Biochemist: The target is an acyltransferase from Gammaproteobacteria: MSIQNLAPLLVVGESTGSINLDGAEDFHAALSSMVGQAQSTVMLFTQELDPELYDQAEFIKAVSDTARSNKRCEIHILICNSSKVARSGHRLIELQKRLSSAIKIHNIPDTEPANNGEFVIVDGIAITHRFSMGFMQGSCEFKSPSEAQKKARYFDRVWRASSPCQEFRRLGI

The starting minibinder is: STPAERARRHAKSPAELRAMIEGARDVLARNDRARRTEGYLLRRGSPRPPESIQGILRALEAVEREQ

The two are predicted to dock like this:
Amino acid sequence: MSIQNLAPLLVVGESTGSINLDGAEDFHAALSSMVGQAQSTVMLFTQELDPELYDQAEFIKAVSDTARSNKRCEIHILICNSSKVARSGHRLIELQKRLSSAIKIHNIPDTEPANNGEFVIVDGIAITHRFSMGFMQGSCEFKSPSEAQKKARYFDRVWRASSPCQEFRRLGI
Amino acid sequence: STPAERARRHAKSPAELRAMIEGARDVLARNDRARRTEGYLLRRGSPRPPESIQGILRALEAVEREQ
């Protein structure tokens, strides 16, 4: 069993404690629940926008619903290597093109030191962390403001040095 | 809202309530196994206990007893 049955009871900013995530199903439940509760910010720091995590119907719906229902919520995505998904396609990129005022995707600058993890931060309070690319293992906390704010500050510094992904521009529109 | 209020809102049948209870117990069991493994190998790197999951489990069990 996964956390799928428990996820509806977890609340960003209220539910304390670390939950171990093992396998894609655990990540899907954590990410969809956490992003669906966003009020102000979603920060996604990713290596390659792994389709197994981020090109999934529940996650795309959570991002879409949050962007549409909360006009003040900013969804920022930093990606290290965009070439794979630019060539193969990705529903989150398609969604970003339709909701470009709420969802922005930037490339991490080549000058940034290597970072081997991925994370999603919601409202600077909650975090889902994939420990290493290539493995479906990590953790989430629906309330960890100290760790979430630390990673949010790092994300903001990288964001300010980043540039929009030219590969995702919509030609002729 | 409280965990019990959320449980009543989301669990629309006794079967759904049992599924939530089983989910909470599974998360706690996975966390406990990880703590033992990391505690053995790392001595101090045990994952933090999911205190809110323990509270949610207690609330779910109380709601079940009310039914």

Structural biologist: Every structure and binding outcome here is a computer prediction, not a measurement.

Biochemist: How would alanine 34 to glutamine, with serine 52 to glycine, change the binder's interaction with the target?

Structural biologist: It is predicted to strengthen it greatly, so this candidate becomes the incumbent. In helix 2, Gln34 hydrogen-bonds to the target's Asn20, which alanine only grazed. In helix 4, Gly52 gives up serine's packing on the target's Ser15 and Thr16 but still bonds to Thr16 through its backbone. Neighbouring Ile53 gains a backbone bond to Thr16 and packs on the target's Gly17. Glycine may let the chains approach more closely, though either substitution could be responsible.

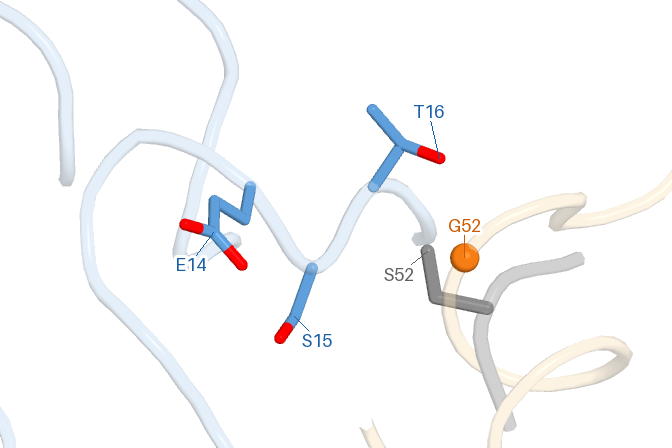
Serine 52 to glycine beside the target's Glu14, Ser15 and Thr16, with the old side chain gray, the new one orange and target residues blue. Only one of the repeated predictions is pictured each time, with dashes for its possible hydrogen bonds; the discussion ignores those that don't recur across predictions.

Biochemist: How does arginine 44 to tyrosine alter recognition of the target?

Structural biologist: Predicted recognition improves, and Tyr44 is carried forward. Arginine had no stable contact from helix 3, whereas tyrosine packs against the target's Phe131 and Gln137 and hydrogen-bonds to the latter. An aromatic ring with a polar tip plausibly suits this mixed patch.

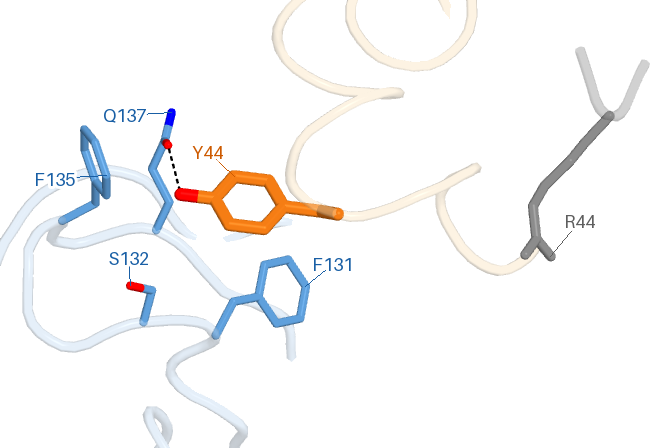
Arginine 44 to tyrosine, with the old binder overlaid on the new pose, near the target's Phe131, Ser132, Phe135 and Gln137.

Biochemist: With serine 1 to methionine and proline 50 to glutamate, is the candidate a stronger or weaker binder than the incumbent?

Structural biologist: A much weaker one, by prediction. Before and after, position 1 only brushes the target's Glu14, and position 50 its Gly17 and Ser18. Elsewhere, the binder's Arg6 loses its bond to the backbone of the target's Leu9. Proline may brace the loop before helix 4, but the direct contacts don't explain the drop.

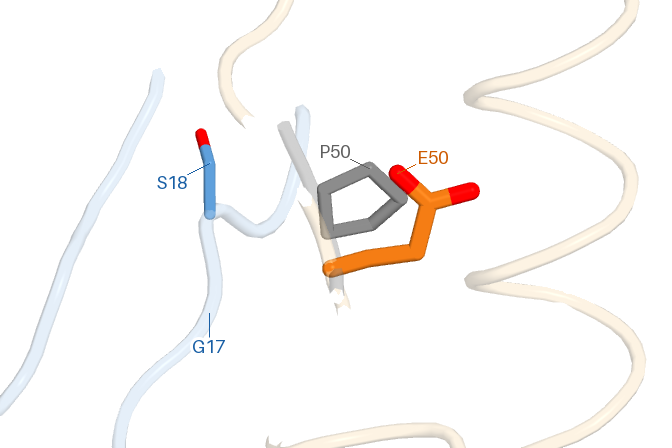
Proline 50 to glutamate beside the target's Gly17 and Ser18.

Biochemist: Rank histidine 10 to asparagine, plus methionine 20 to phenylalanine, against the incumbent.

Structural biologist: They look equivalent in the model, so the incumbent stays. In helix 1, His10 covered the target's Pro8 and Leu9, while the smaller asparagine reaches only Leu9. In helix 2, Phe20 adds Pro8 to methionine's contact with Leu9. One ring may compensate for the other on this hydrophobic surface.

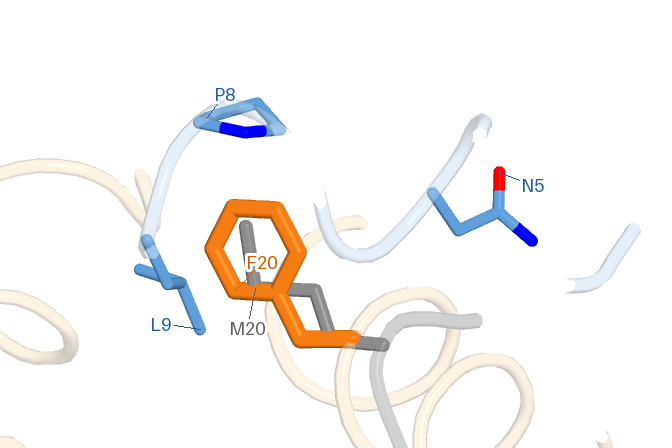
Methionine 20 to phenylalanine near the target's Asn5, Pro8 and Leu9.

Biochemist: Do asparagine 31 to glutamine and isoleucine 53 to leucine strengthen binding?

Structural biologist: No, predicted binding gets much weaker. The longer Gln31, in helix 2, gains bonds to the backbone of the target's Ser18 and Asn20. But Leu53 packs on the target's Leu6 instead of Gly17 and Ile19, and the binder's Val27 also loses Ile19. The new hydrogen bonds may come at the expense of hydrophobic fit.

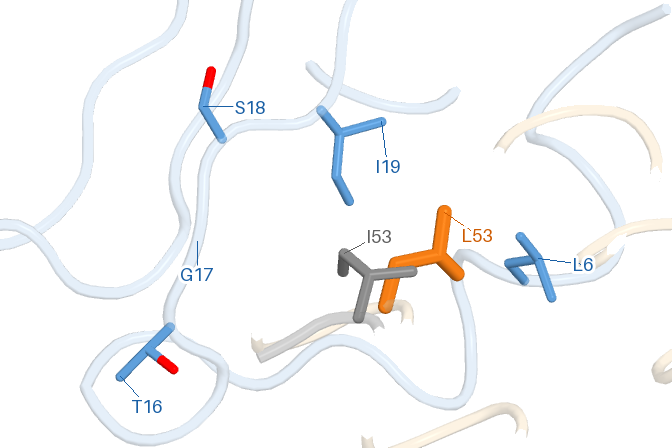
Isoleucine 53 to leucine among the target's Leu6, Thr16, Gly17, Ser18 and Ile19.

Biochemist: Take arginine 6 to phenylalanine, aspartate 26 to glutamate, arginine 30 to tyrosine and arginine 48 to isoleucine. Do they undermine what the incumbent does well?

Structural biologist: Yes, severely in the prediction, and the binder can no longer be placed reliably. The binder's Asp26 had packed on the target's Ser2. Its arginines had all formed salt bridges with the target: Arg6 with Glu14, Arg30 with Asp26, and Arg48 with Glu141 and Glu147. Removing three positive charges facing acidic residues is a likely cause, though I can't apportion it.

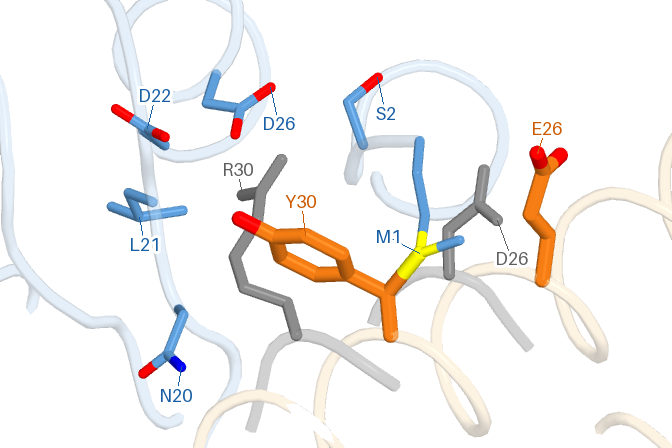
Arginine 30 to tyrosine and aspartate 26 to glutamate near the target's Met1, Ser2, Asn20, Leu21, Asp22 and Asp26.

Biochemist: What would isoleucine 53 to valine alone do to the interaction?

Structural biologist: The model says it would weaken it. Valine, one carbon smaller, keeps the target's Ile19 and trades Gly17 for Leu6. The binder's Arg6, Arg30 and Tyr44 each lose a hydrogen bond, suggesting that a small change here shifts how the whole binder sits.

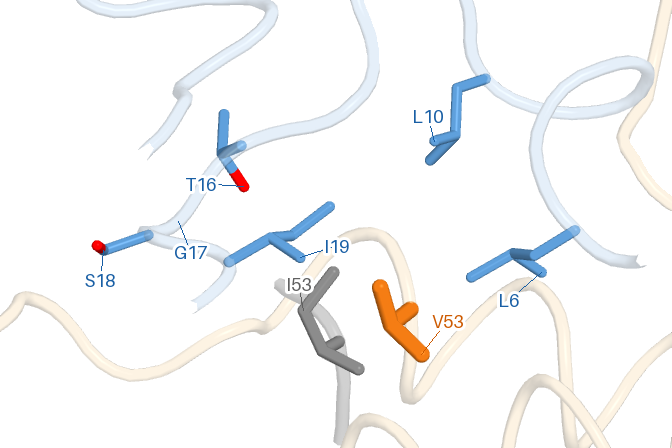
Isoleucine 53 to valine among the target's Leu6, Leu10, Thr16, Gly17, Ser18 and Ile19.

Biochemist: How is recognition affected by glutamine 34 to alanine, proline 49 to arginine, isoleucine 53 to valine and glycine 55 to isoleucine?

Structural biologist: It is predicted to improve, and all four enter the incumbent. Ala34 gives up glutamine's bond to the target's Asn20, and Arg49 loses proline's backbone bond to the target's Ser18. Val53 again packs on the target's Leu6 and Ile19, while the binder's Tyr40 gains the target's Phe131. Position 55 has no steady contact either way, though replacing glycine could stabilise helix 4. Since valine alone did worse, its companions presumably matter.

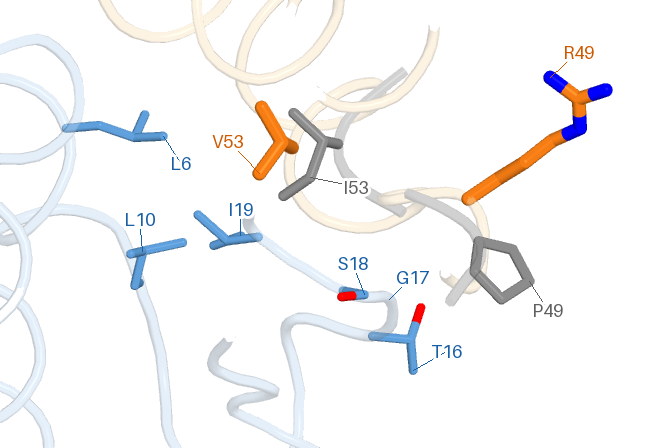
Isoleucine 53 to valine and proline 49 to arginine near the target's Leu6, Leu10, Thr16, Gly17, Ser18 and Ile19.

Biochemist: Do aspartate 26 to glutamate, tyrosine 44 to lysine, arginine 48 to isoleucine and proline 50 to lysine make a stronger binder or a weaker one?

Structural biologist: A far weaker one, as modelled. Glu26 still touches the target's Ser2 but loses the hydrogen bond, and Lys50 only skims the target's Gly17. Lys44 abandons the target's Phe131, while Ile48 loses both the salt bridge to its Glu141 and the backbone bond to its Ser18. Two anchors disappear together, which probably contributes.

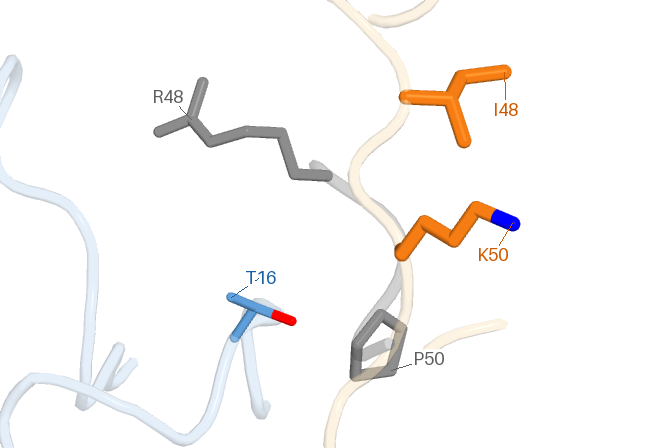
Arginine 48 to isoleucine and proline 50 to lysine, with the old binder overlaid on the new pose, near the target's Thr16.

Biochemist: Which binds more strongly, the incumbent or a candidate with glutamate 51 to aspartate?

Structural biologist: The incumbent, by a wide predicted margin. In helix 4, Glu51 made a backbone bond to the target's Thr16, whereas Asp51 rests on its Gly17. The binder's Tyr40 and Tyr44 both lose the target's Phe131. The charge is unchanged, so the shorter side chain may alter the local backbone and shift the binder.

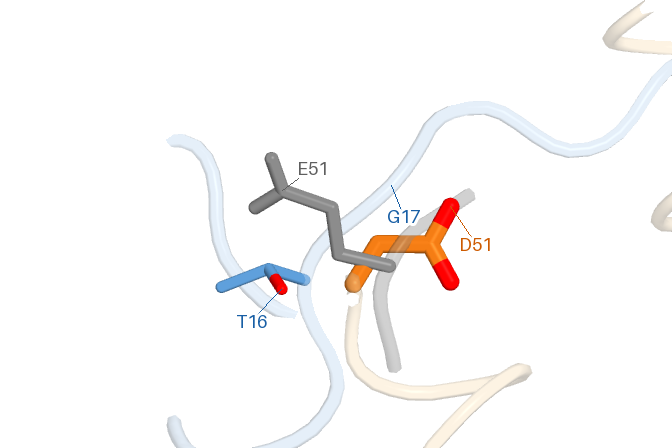
Glutamate 51 to aspartate beside the target's Thr16 and Gly17.

Biochemist: Does proline 50 to isoleucine tighten binding?

Structural biologist: No, it is expected to loosen it greatly. Either residue only grazes the target's Thr16, Gly17 and Ser18, yet the binder's Arg48 loses its backbone bond to Ser18, and Tyr40 leaves the target's Phe131. Acidic, basic and hydrophobic replacements have all appeared in much poorer candidates, so I infer that proline's ring shapes this loop.

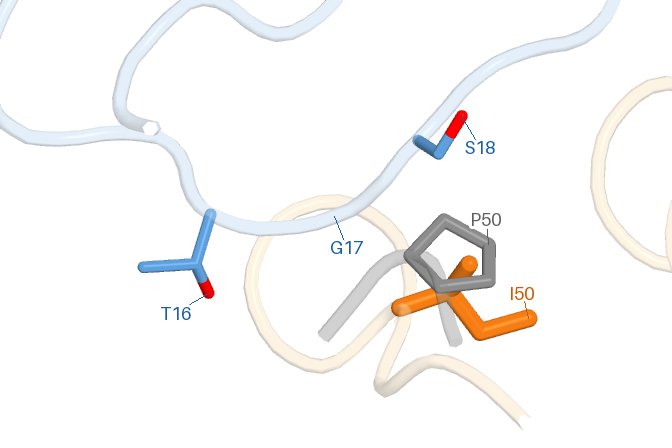
Proline 50 to isoleucine beside the target's Thr16, Gly17 and Ser18.

Biochemist: Do methionine 20 to tyrosine and glycine 52 to proline undercut the incumbent's strengths?

Structural biologist: Yes, predicted binding falls sharply, with no trustworthy pose. Met20 had only lightly touched the target's Asn5 and Leu9, while Gly52 bonded to its Thr16 backbone. Proline lacks an amide hydrogen and restricts the chain, making it the likelier culprit, although tyrosine could contribute.

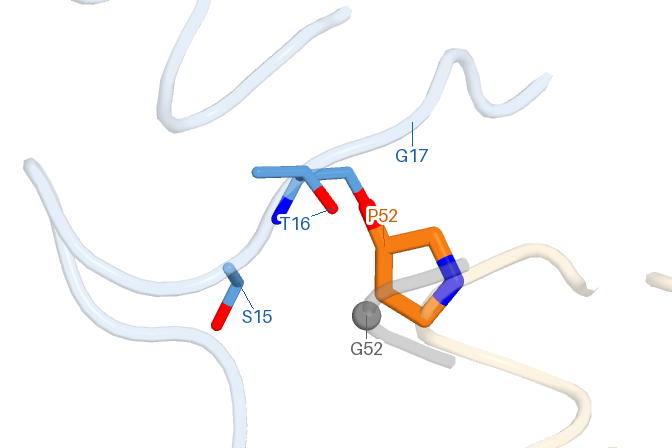
Glycine 52 to proline near the target's Ser15, Thr16 and Gly17.

Biochemist: How would arginine 6 to lysine and leucine 60 to isoleucine change the interaction?

Structural biologist: They would weaken it greatly, according to the model. Yet in helix 1, Lys6 keeps the packing on the target's Val11 and the salt bridge to its Glu14, and in helix 4, Ile60 still packs on its Leu9. The contacts don't account for this result.

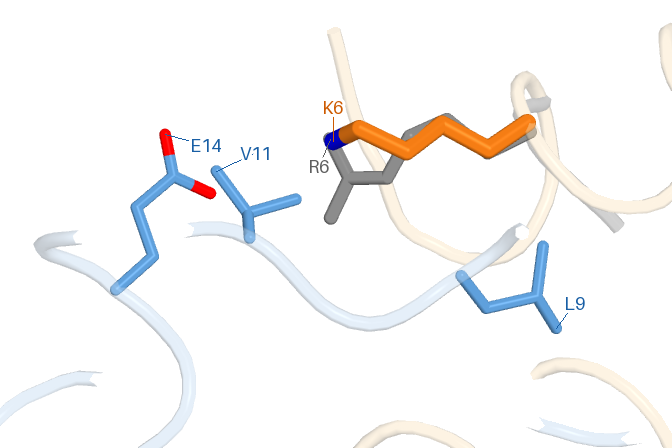
Arginine 6 to lysine near the target's Leu9, Val11 and Glu14.

Biochemist: What happens to recognition with alanine 34 to glutamine, tyrosine 40 to histidine, proline 47 to leucine and valine 53 to leucine?

Structural biologist: It worsens in the prediction. Gln34 bonds to the target's Asn20 and Asp22, loop residue Leu47 reaches its Ser139, and Leu53 retains its Leu6 and Ile19. But His40, in helix 3, loses tyrosine's bond to Asn20 and its packing on the target's Phe131. The binder's Val27 also leaves Ile19, as in the earlier Leu53 candidate. These losses may outweigh the gains.

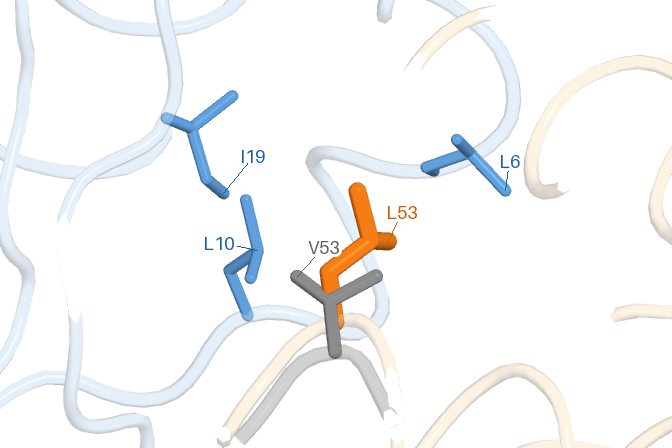
Valine 53 to leucine among the target's Leu6, Leu10 and Ile19.

Biochemist: Is a candidate with arginine 48 to aspartate stronger or weaker than the incumbent?

Structural biologist: Much weaker, computationally. The salt bridge to the target's Glu141 and the backbone bond to its Ser18 both vanish, leaving no lasting contact. Aspartate may be repelled, but neutral isoleucine also lost these contacts, so arginine's reach and positive charge probably both matter.

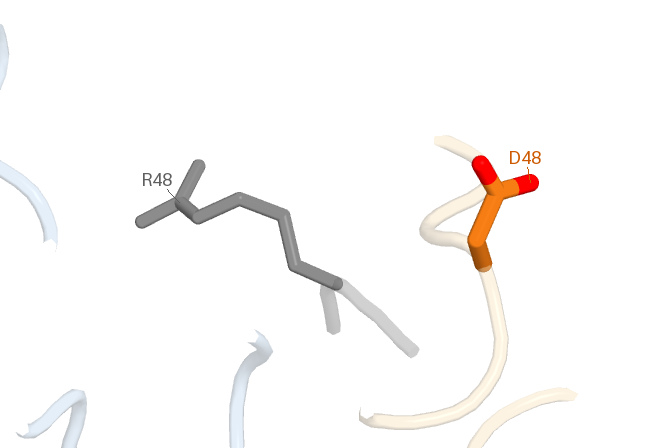
Arginine 48 to aspartate, with the old binder overlaid on the new pose and no target residue close enough to draw.

Biochemist: How does arginine 30 to threonine rank against the incumbent?

Structural biologist: They appear equivalent in predicted binding, so arginine stays. Threonine gives up the salt bridge to the target's Asp26 and the hydrogen bonds to its Ser2 and Asn20, and simply packs on Asn20. The binder's Val27 gains Ser2, and Asn31 bonds to the target's Ser18 backbone. Those gains may compensate, or the salt bridge may be worth little.

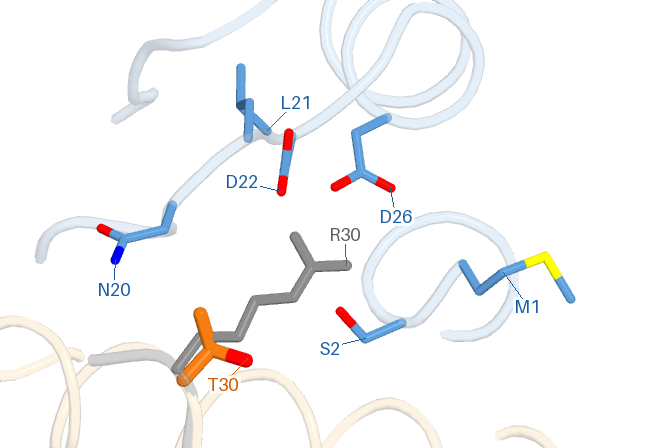
Arginine 30 to threonine near the target's Met1, Ser2, Asn20, Leu21, Asp22 and Asp26.

Biochemist: Which design comes out best overall?

Structural biologist: The one carrying Tyr44, Arg49, Gly52, Val53 and Ile55, with position 34 back to alanine. It is predicted to bind far better than the start, with a confidently modelled interface.

Its sequence is: STPAERARRHAKSPAELRAMIEGARDVLARNDRARRTEGYLLRYGSPRRPEGVQIILRALEAVEREQ

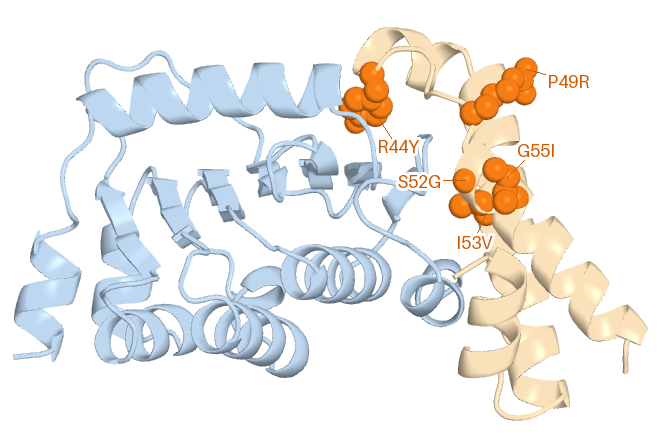
The final complex, with the target pale blue, the binder pale orange and side chains that differ from the start as orange spheres.

Biochemist: What does this target want from a binder?

Structural biologist: The predictions favor hydrophobic cover for its Leu6, Leu9 and Ile19, supplied by the binder's Val27, Val53, Ile56 and Leu60, with His10 over the target's Pro8 and Leu9. They favor tyrosines at binder positions 40 and 44 against the target's Phe131, and arginine at 48 facing its Glu141. Arg6 pairs with the target's Glu14, whereas the salt bridge from Arg30 appears dispensable.

They also favor the binder's Pro50, Glu51 and Gly52, which seem to present its backbone to the target's Thr16. The clearest things to avoid are replacing Pro50, shortening Glu51 and putting an acid at 48. Proline at 52 and leucine at 53 are suspect, though both appear only in combinations. Even conservative substitutions can carry a large predicted cost, and the best residue at 53 may depend on its neighbours.